# A nanobody against a DUF1150 domain-containing protein

The target was a DUF1150 domain-containing protein from Pseudomonadota. Its site combined β-strand residues with neighbouring helices and loops.

Target sequence: MLNDENTPRFDAEPIVYIRHLGADEVQDLVPANALEGIGRPEDLFIVSSADGQQLAIVEGRDAAFAAARLHDLTPVSVH

The binder was a nanobody (VHH) of 120 residues.

Starting sequence: EVQLVESGGGLVQPGGSLRLSCAASGFTSGIYAMAWFRQAPGKEREFVAESDRGGSIKYGASVVGRFTMSRDDSKNTVYLQMNSLRAEDTAVYYCAARLAIIMLGGYDYWGQGTLVTVSS

Predicted structure:
């Protein structure tokens, strides 16, 4: 049963995890100058790779999902 | 879906000026940053300028001091004022947009480009 290595990696788009940022996380992860340009700092979402790399921070859940899809990634909500 | 349409390209003499526009339409409320890139024949695409909603404006080294980027949020439009143009500025200029506040590289949407030719 050693043939899975060559097949599964071509059948799936890379998965990214999208989750809401709490207020303390926003203070830690988002530079103050970036916050000046957003209207709803309580509505920020982080996009992370499966291995935990932080790829993007986006205002609005729909925008975060759209950004992932535009780069051929499969977004999944987490809590 | 976002669409970007550049305009204002044309033929201009060395030392002249030209102003480019990029109008965004569609889901524009999600756009955090807009940028200009250029590509001359046979060369790789080069970063020109970026403006974001946080007030940051950045320029590529080859254009700093000569080009000025501005925006009009009421029209979802950004501008590139190009002064002191040189033959090396001849290129197709592209507008790009990014949804993310912070992102490891890249832009989500691109325009079709507008040609700028600097020639005597």
């Amino acid at each position: 049963m050693l043939n899975d290595e060559n097949t599964p990696r071509f059948d799936a788009e890379p998965i990214v995890y999208i989750r809401h940022l709490g207020a303390d996380e926003v203070q830690d992860l988002v530079p103050a100058n970036a916050l000046e340009g957003i209207g709803r700092p309580e509505d920020l979402f982080i996009v992370s790779s499966a291995d935990g790399q932080q790829l993007a921070i986006v205002e609005g859940r729909d925008a975060a999902f759209a950004a992932a899809r535009l780069h051929d990634l499969t977004p999944v909500s987490v809590h | 879906e976002v669409q970007l349409v550049e305009s204002g390209g044309g033929l201009v003499q060395p030392g002249g000026s030209l102003r480019l526009s990029c109008a965004a339409s569609g889901f524009t409320s999600g756009i955090y940053a807009m940028a200009w890139f250029r590509q001359a024949p046979g060369k790789e695409r080069e970063f020109v300028a970026e403006s974001d909603r946080g007030g940051s404006i950045k320029y590529g080294a080859s254009v700093v001091g000569r080009f000025t980027m501005s925006r009009d949020d009421s029209k979802n439009t950004v501008y590139l004022q190009m002064n002191s143009l040189r033959a090396e500025d001849t290129a197709v200029y592209y507008c790009a947009a990014r949804l993310a506040i912070i992102m490891l590289g890249g832009y989500d949407y691109w325009g079709q480009g507008t040609l700028v030719t600097v020639s005597s």

Numbering runs sequentially along each chain, without an antibody scheme. All structures and effects on binding described here were computed, and none was measured in a laboratory.

In the starting design, CDR3 residues I101, I102 and L104 formed backbone hydrogen bonds with the target strand at L55 and I57, while binder L99, D108 and Y109 met a target helix at A67, L70 and H71. Each trial made changes to the baseline, meaning the best binder so far.

## Trial 1: R53Y+L104E

Binder R53, in CDR2, lay against target G37, and L104 touched target Q53 and L55. Predicted binding after R53Y+L104E was far worse than that of the baseline, and the changes were dropped. No reliable pose emerged. A charge beside a largely nonpolar strand may have been costly, though neither change was tested alone.

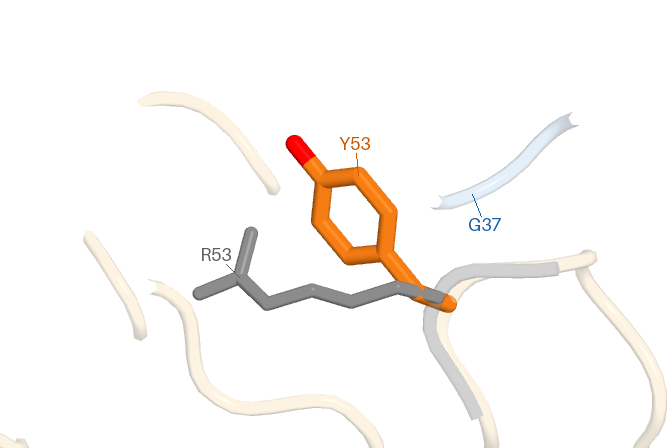
R53Y near target G37, with the old side chain gray, the new one orange and the target blue. Throughout, dashed lines are the polar contacts of just the one model drawn; a bond that most other predictions lack is treated as absent in the text.

## Trial 2: I102V+D108I

Binder I102 rested on target I57, while D108 touched target L70 and hydrogen-bonded to H71. The computed outcome for engagement of the target was a loss, so the baseline stayed. The variant could not be placed with confidence. Isoleucine cannot reproduce aspartate's side-chain hydrogen bonding, which offered one possible reason.

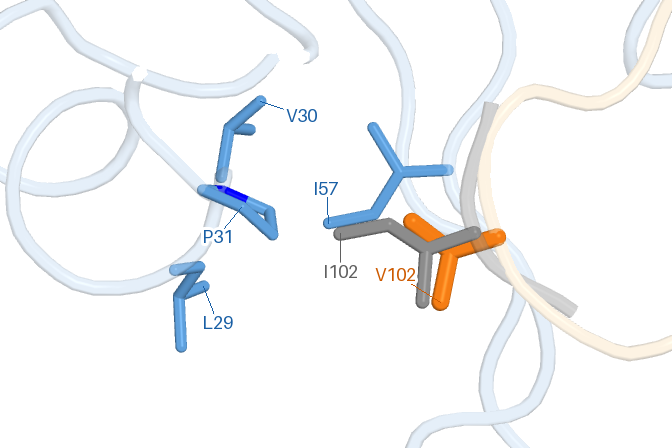
I102V beside target L29, V30, P31 and I57.

## Trial 3: G30M+M103P+L104F+G106E

Binder G30 (CDR1) and G106 (CDR3) had no steady contacts. M103 touched target A56 and H71, and L104 touched target Q53 and L55. This form was predicted to grip the target more tightly and became the baseline.

F104 gave up the backbone bond but settled among target V47, L55, A56, A67, A68, H71 and L73, a mostly nonpolar pocket between strands and helix. M30 reached target A63, P103 and E106 only grazed the surface, and binder Y32 left target G37. Filling the pocket with a ring seemed the likeliest benefit, although the four changes were not separated.

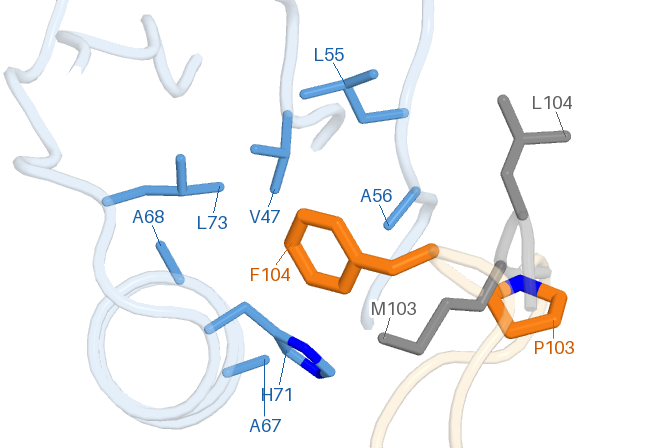
L104F and M103P with target residues including V47, L55, A67, H71 and L73.

## Trial 4: D52R+S56R+Y109M

In CDR2, D52 and S56 had no lasting partners, while Y109 in CDR3 leaned on target L70. In this variant the binder's modelled hold was stronger, and all three changes were carried forward.

R52 hydrogen-bonded to the backbone of target N33, R56 remained free, and M109 only brushed L70. Binder M30 gained target D62 and binder L99 gained target A66 and L70, while F104 lost target A68. Either the new bond or the broader helix packing could have helped.

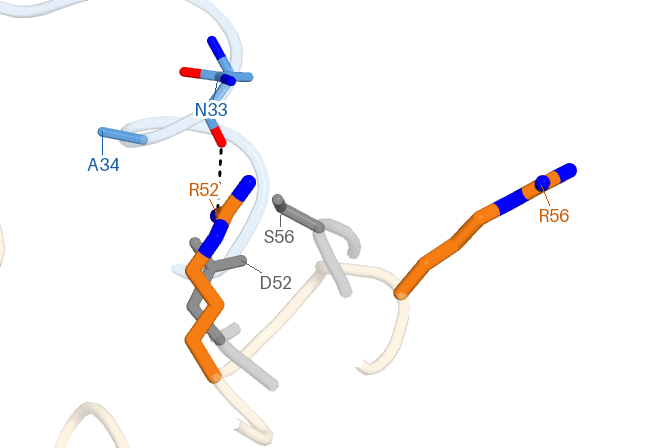
D52R and S56R with target N33 and A34.

## Trial 5: I101Y+F104W+E106N+Y107H

Binder I101 packed against target L44 and I57, F104 filled the pocket, and E106 and Y107 skimmed target H71. Placed in the baseline, these changes shifted predicted binding very unfavorably and were discarded. No dependable pose resulted. The larger rings at 101 and 104 may have overfilled their spaces.

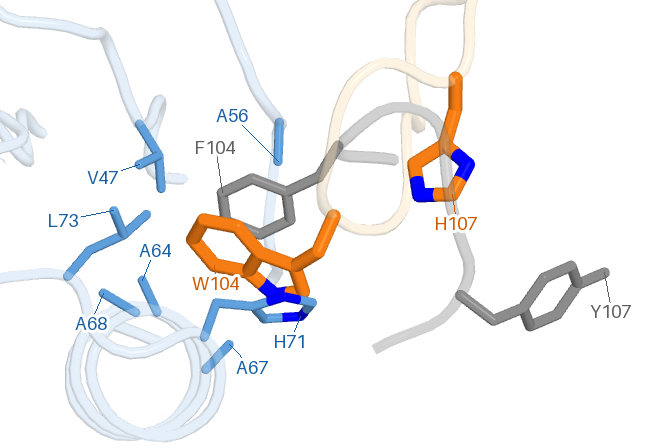
F104W and Y107H with target residues including V47, A56, H71 and L73.

## Trial 6: R52L+R53K+I102V

Binder R52 bonded to target N33, R53 touched target G37 and formed a salt bridge with E59, and I102 contacted target P31 and I57. Predicted binding after these changes was on par with that of the baseline, which was retained.

The N33 bond and the salt bridge disappeared, but V102 kept its packing and backbone bond with I57, and binder Y32 gained a bond to the backbone of target E36. The arginine contacts therefore appeared dispensable, or else were compensated.

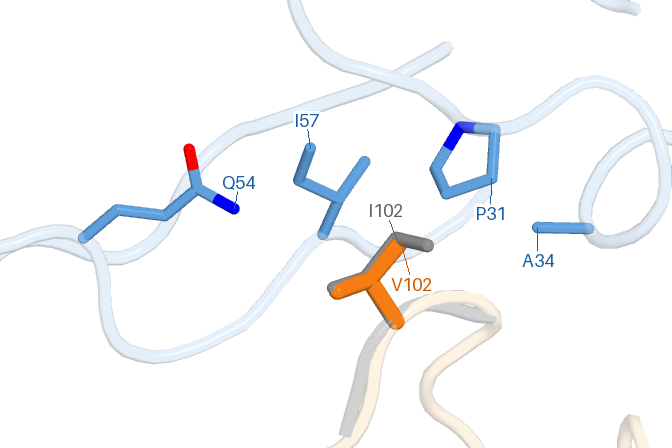
I102V with target P31, A34, Q54 and I57.

## Trial 7: P103R+F104V+E106R+Y107F

Binder F104 occupied the pocket, P103 grazed target L55 and A56, and E106 and Y107 brushed target H71. The predicted outcome for engagement was a large loss, and nothing was kept. The pose was uncertain. Valine was probably too short for the pocket, and replacing proline may have loosened the loop.

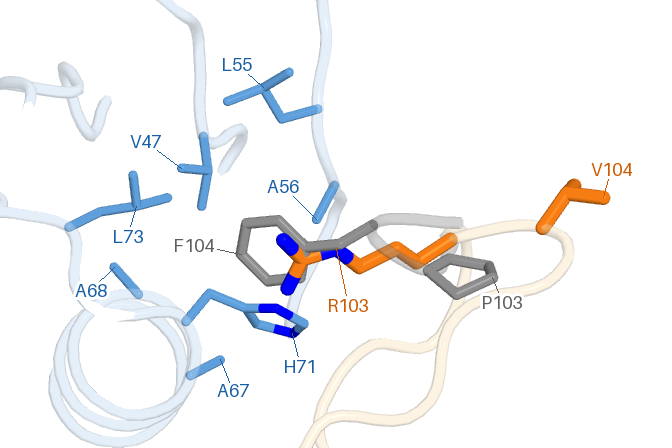
F104V and P103R laid onto the earlier design's pose, with target residues including V47, L55, A56 and H71.

## Trial 8: M30G+P103M+F104L

These changes restored three starting residues. Binder M30 had rested on target D62 and A63, P103 lightly on the strand, and F104 in the pocket. This form was expected to grip far less tightly and was set aside.

L104 regained its backbone bond with target L55 but touched only Q53 and L55. G30 had no steady partner, M103 met target A56, and I102 gained target V30. Binder R52 lost its N33 bond and D108 its packing on H71. The result suggested that pocket filling outweighed the recovered bond, although positions 30 and 103 could also have mattered.

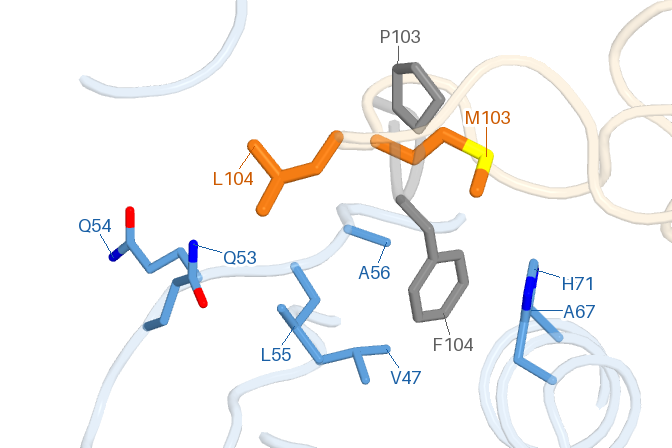
F104L and P103M with target residues including Q53, L55, A56 and H71.

## Trial 9: R52N+A100F

Binder R52 bonded to target N33, and A100 in CDR3 lightly touched target A56, I57 and V58. The variant's computed hold was far weaker, leaving the baseline in place. No trustworthy pose was found. Since trial 6 had tolerated losing R52, crowding of the strand by F100 was the more plausible cause.

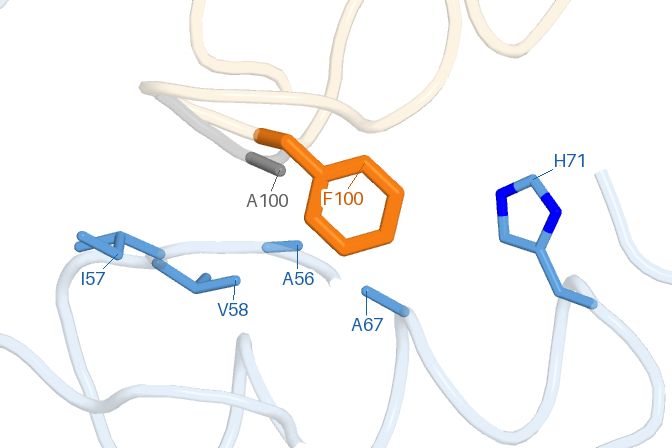
A100F with target A56, I57, V58, A67 and H71.

## Trial 10: R53M+F104Y

Binder R53 contacted target G37 and E59, and F104 sat in the pocket. Introduced into the baseline, the pair moved predicted binding sharply downward and was rejected.

M53 kept G37 but lost the salt bridge. Y104 bonded to the backbone of target L55 and packed only against L55 and A56, while binder D108 stopped packing on H71. The pocket probably disfavored tyrosine's hydroxyl, given that the salt bridge had been lost without net harm in trial 6.

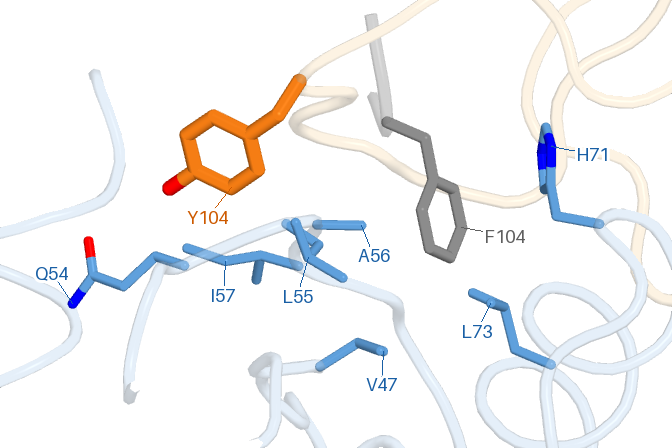
F104Y with target residues including V47, L55, A56 and H71.

## Trial 11: Y32L+I101H

Y32 in CDR1 bonded to the backbone of target A34 and touched I38, while binder I101 lay against target L44 and I57. Modelled binding after Y32L+I101H was far worse than that of the baseline, which stood. The pose was unreliable. Leucine lacks tyrosine's hydroxyl, and histidine would bring polarity to a nonpolar patch, so either could have hurt.

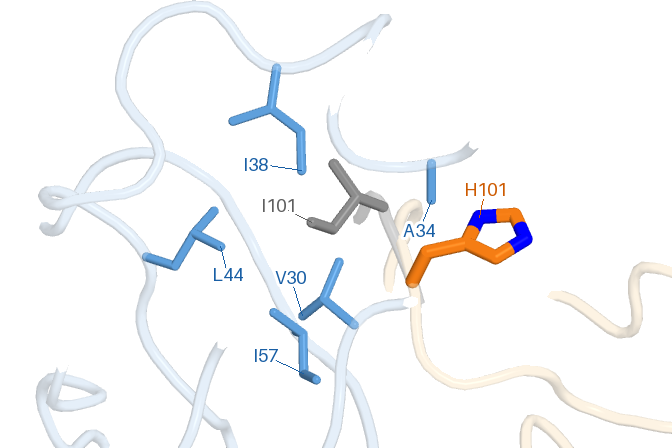
I101H with target V30, A34, I38, L44 and I57.

## Trial 12: F27D+A100S

F27 in CDR1 had touched target A63 at the start but now had no steady contact. Binder A100 grazed target A56, I57 and V58. The predicted outcome for engagement was an improvement, and the variant became the baseline. D27 also lacked a partner, and S100 grazed the same residues, so the contacts did not explain the gain.

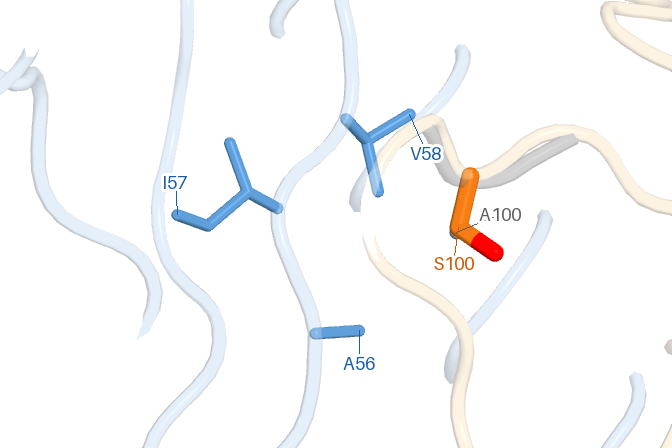
A100S beside target A56, I57 and V58.

## Trial 13: R52E+R56K+F104S

Binder R52 now formed a salt bridge with target E36 as well as its N33 bond. R56 brushed target N33, and F104 filled the pocket. This form was predicted to grip much less tightly and was not adopted.

E52 and S104 made no steady contacts, while K56 still brushed N33. Binder L99 lost target A66 and L70, and I102 lost its backbone bond, although Y32 and S100 picked up contacts. An empty pocket was the likely main cost, perhaps compounded by repulsion between binder E52 and target E36.

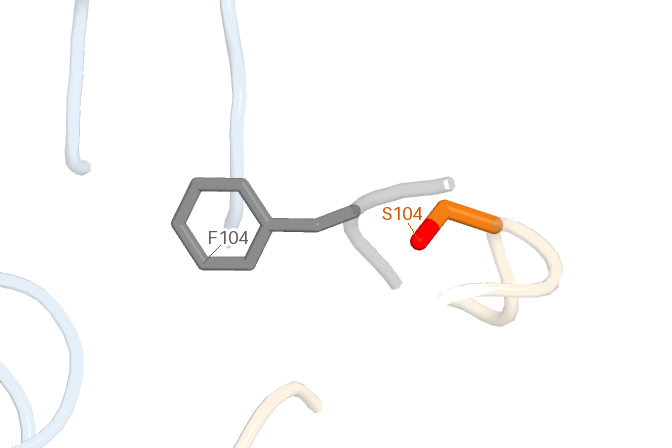
F104S, with the old binder laid onto the new pose and no target residue near enough to draw.

## Trial 14: R53Y+G54W+R56G+L99I

Binder R53, G54 and R56 lay along target N33, E36 and G37, mostly lightly, while L99 spanned target A63, A66, A67 and L70. In this variant the expected hold was far weaker, and the baseline remained.

W54 packed against target G37 and I38, but Y53 and G56 lacked steady partners. I99 reached only A63 and A67, and binder D108 lost its packing on H71. Isoleucine, which branches closer to the backbone, may have covered the helix less well, though the bulkier CDR2 could also have shifted the binder.

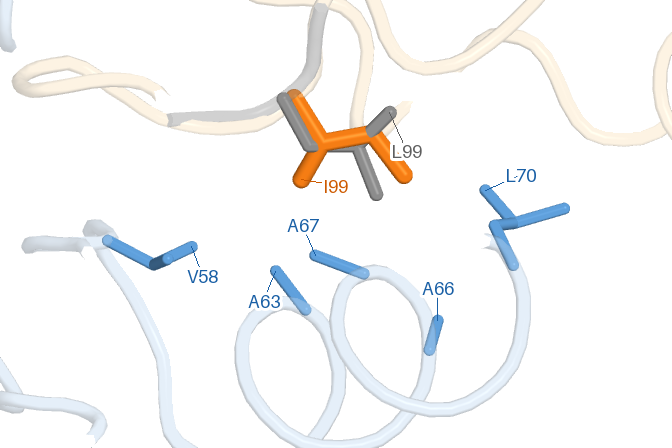
L99I with target V58, A63, A66, A67 and L70.

## Trial 15: R53S+I57T+I102L

Binder R53 touched target G37, and I102 touched target P31 and I57. The binder's own I57, in CDR2, had no steady contact. These changes shifted computed binding unfavorably and were dropped.

L102 kept its contacts and added target A34, S53 skimmed target E36 and G37, and T57 stayed free. Binder D108 lost its packing on H71. These modest differences did not clearly explain the decline.

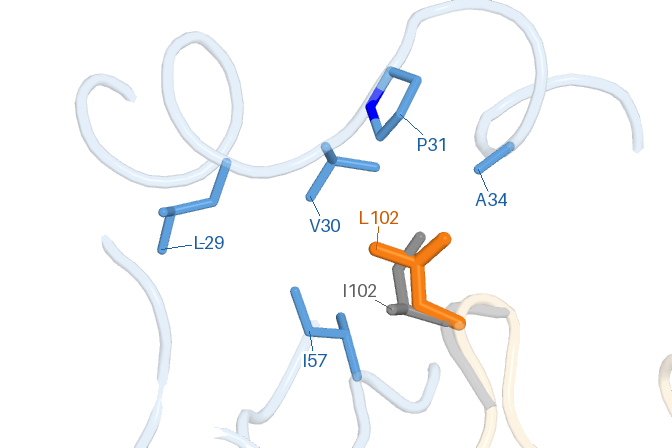
I102L with target L29, V30, P31, A34 and I57.

## Trial 16: Y32T+R52H+I102P

Binder Y32 engaged target A34 and I38, R52 engaged target N33 and E36, and I102 bonded to the backbone of target I57. Predicted binding afterwards was far worse than that of the baseline, which was kept. The variant had no well-defined pose. Proline lacks a backbone NH and may have disrupted strand pairing, while the shorter residues at 32 and 52 may have missed their partners.

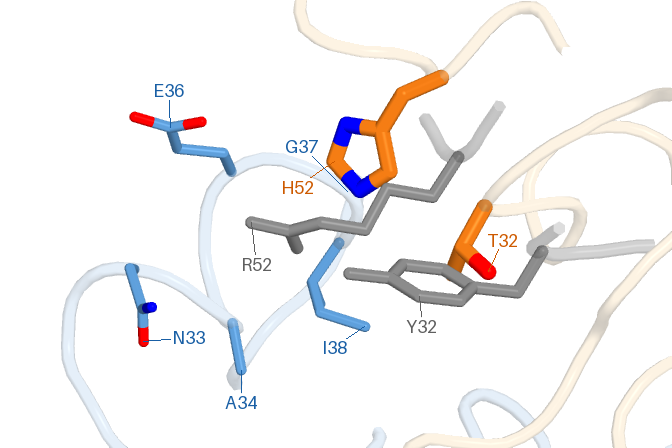
R52H and Y32T with target N33, A34, E36, G37 and I38.

## Trial 17: M30W+R52K+G54Q+S100F

Binder M30 rested on target D62 and A63, and R52 engaged target N33 and E36. G54 grazed target E36 and G37, and S100 grazed the strand. The modelled outcome for engagement was a large loss, and the changes were discarded. No pose could be trusted. As in trial 9, phenylalanine at 100 may have been too bulky, though three other changes accompanied it.

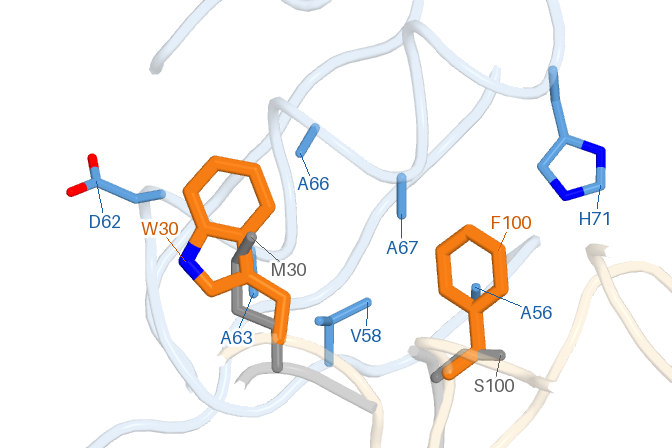
M30W and S100F with target residues including A56, V58, D62 and A63.

## The final design

The best design came from trial 12 and was predicted to bind far better than the start, with a confidently modelled interface. It carried F27D+G30M+D52R+S56R+A100S+M103P+L104F+G106E+Y109M.

Final sequence: EVQLVESGGGLVQPGGSLRLSCAASGDTSMIYAMAWFRQAPGKEREFVAESRRGGRIKYGASVVGRFTMSRDDSKNTVYLQMNSLRAEDTAVYYCAARLSIIPFGEYDMWGQGTLVTVSS

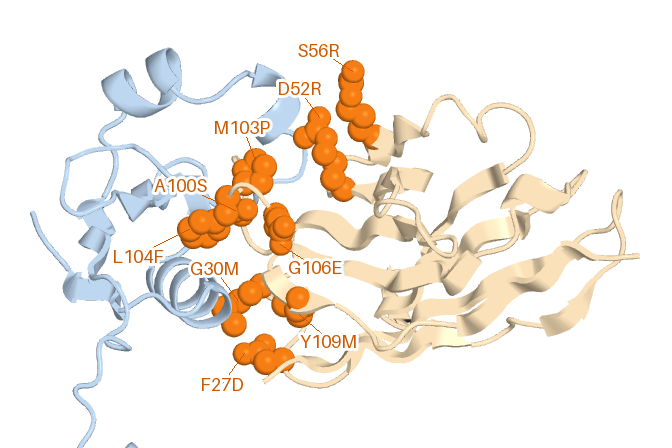
The final complex, with the target pale blue, the binder pale orange and side chains that differ from the start as orange spheres.

## What this target wants from a binder

The predictions favored a largely nonpolar CDR3 bridging the target's strand and helix. Phenylalanine at binder position 104 filled the pocket lined by target V47, L55, A56, A67, H71 and L73. Binder I101 and I102 combined aliphatic packing with backbone bonds to target I57, and valine appeared tolerable at 102. Binder L99 covered the alanine-rich helix face, D108 hydrogen-bonded to target H71, and position 100 suited a small residue.

Around this core, the favored design placed M30 on target D62 and A63, Y32 on target A34 and I38, and R52 and R53 along target N33 to G37, although those two arginines seemed replaceable.

The predictions disfavored variants with smaller, larger or more polar replacements for F104, phenylalanine at 100, polar rings at 101 or proline at 102. Each of these came with other changes, so the individual cautions remained inferences, best supported at position 104.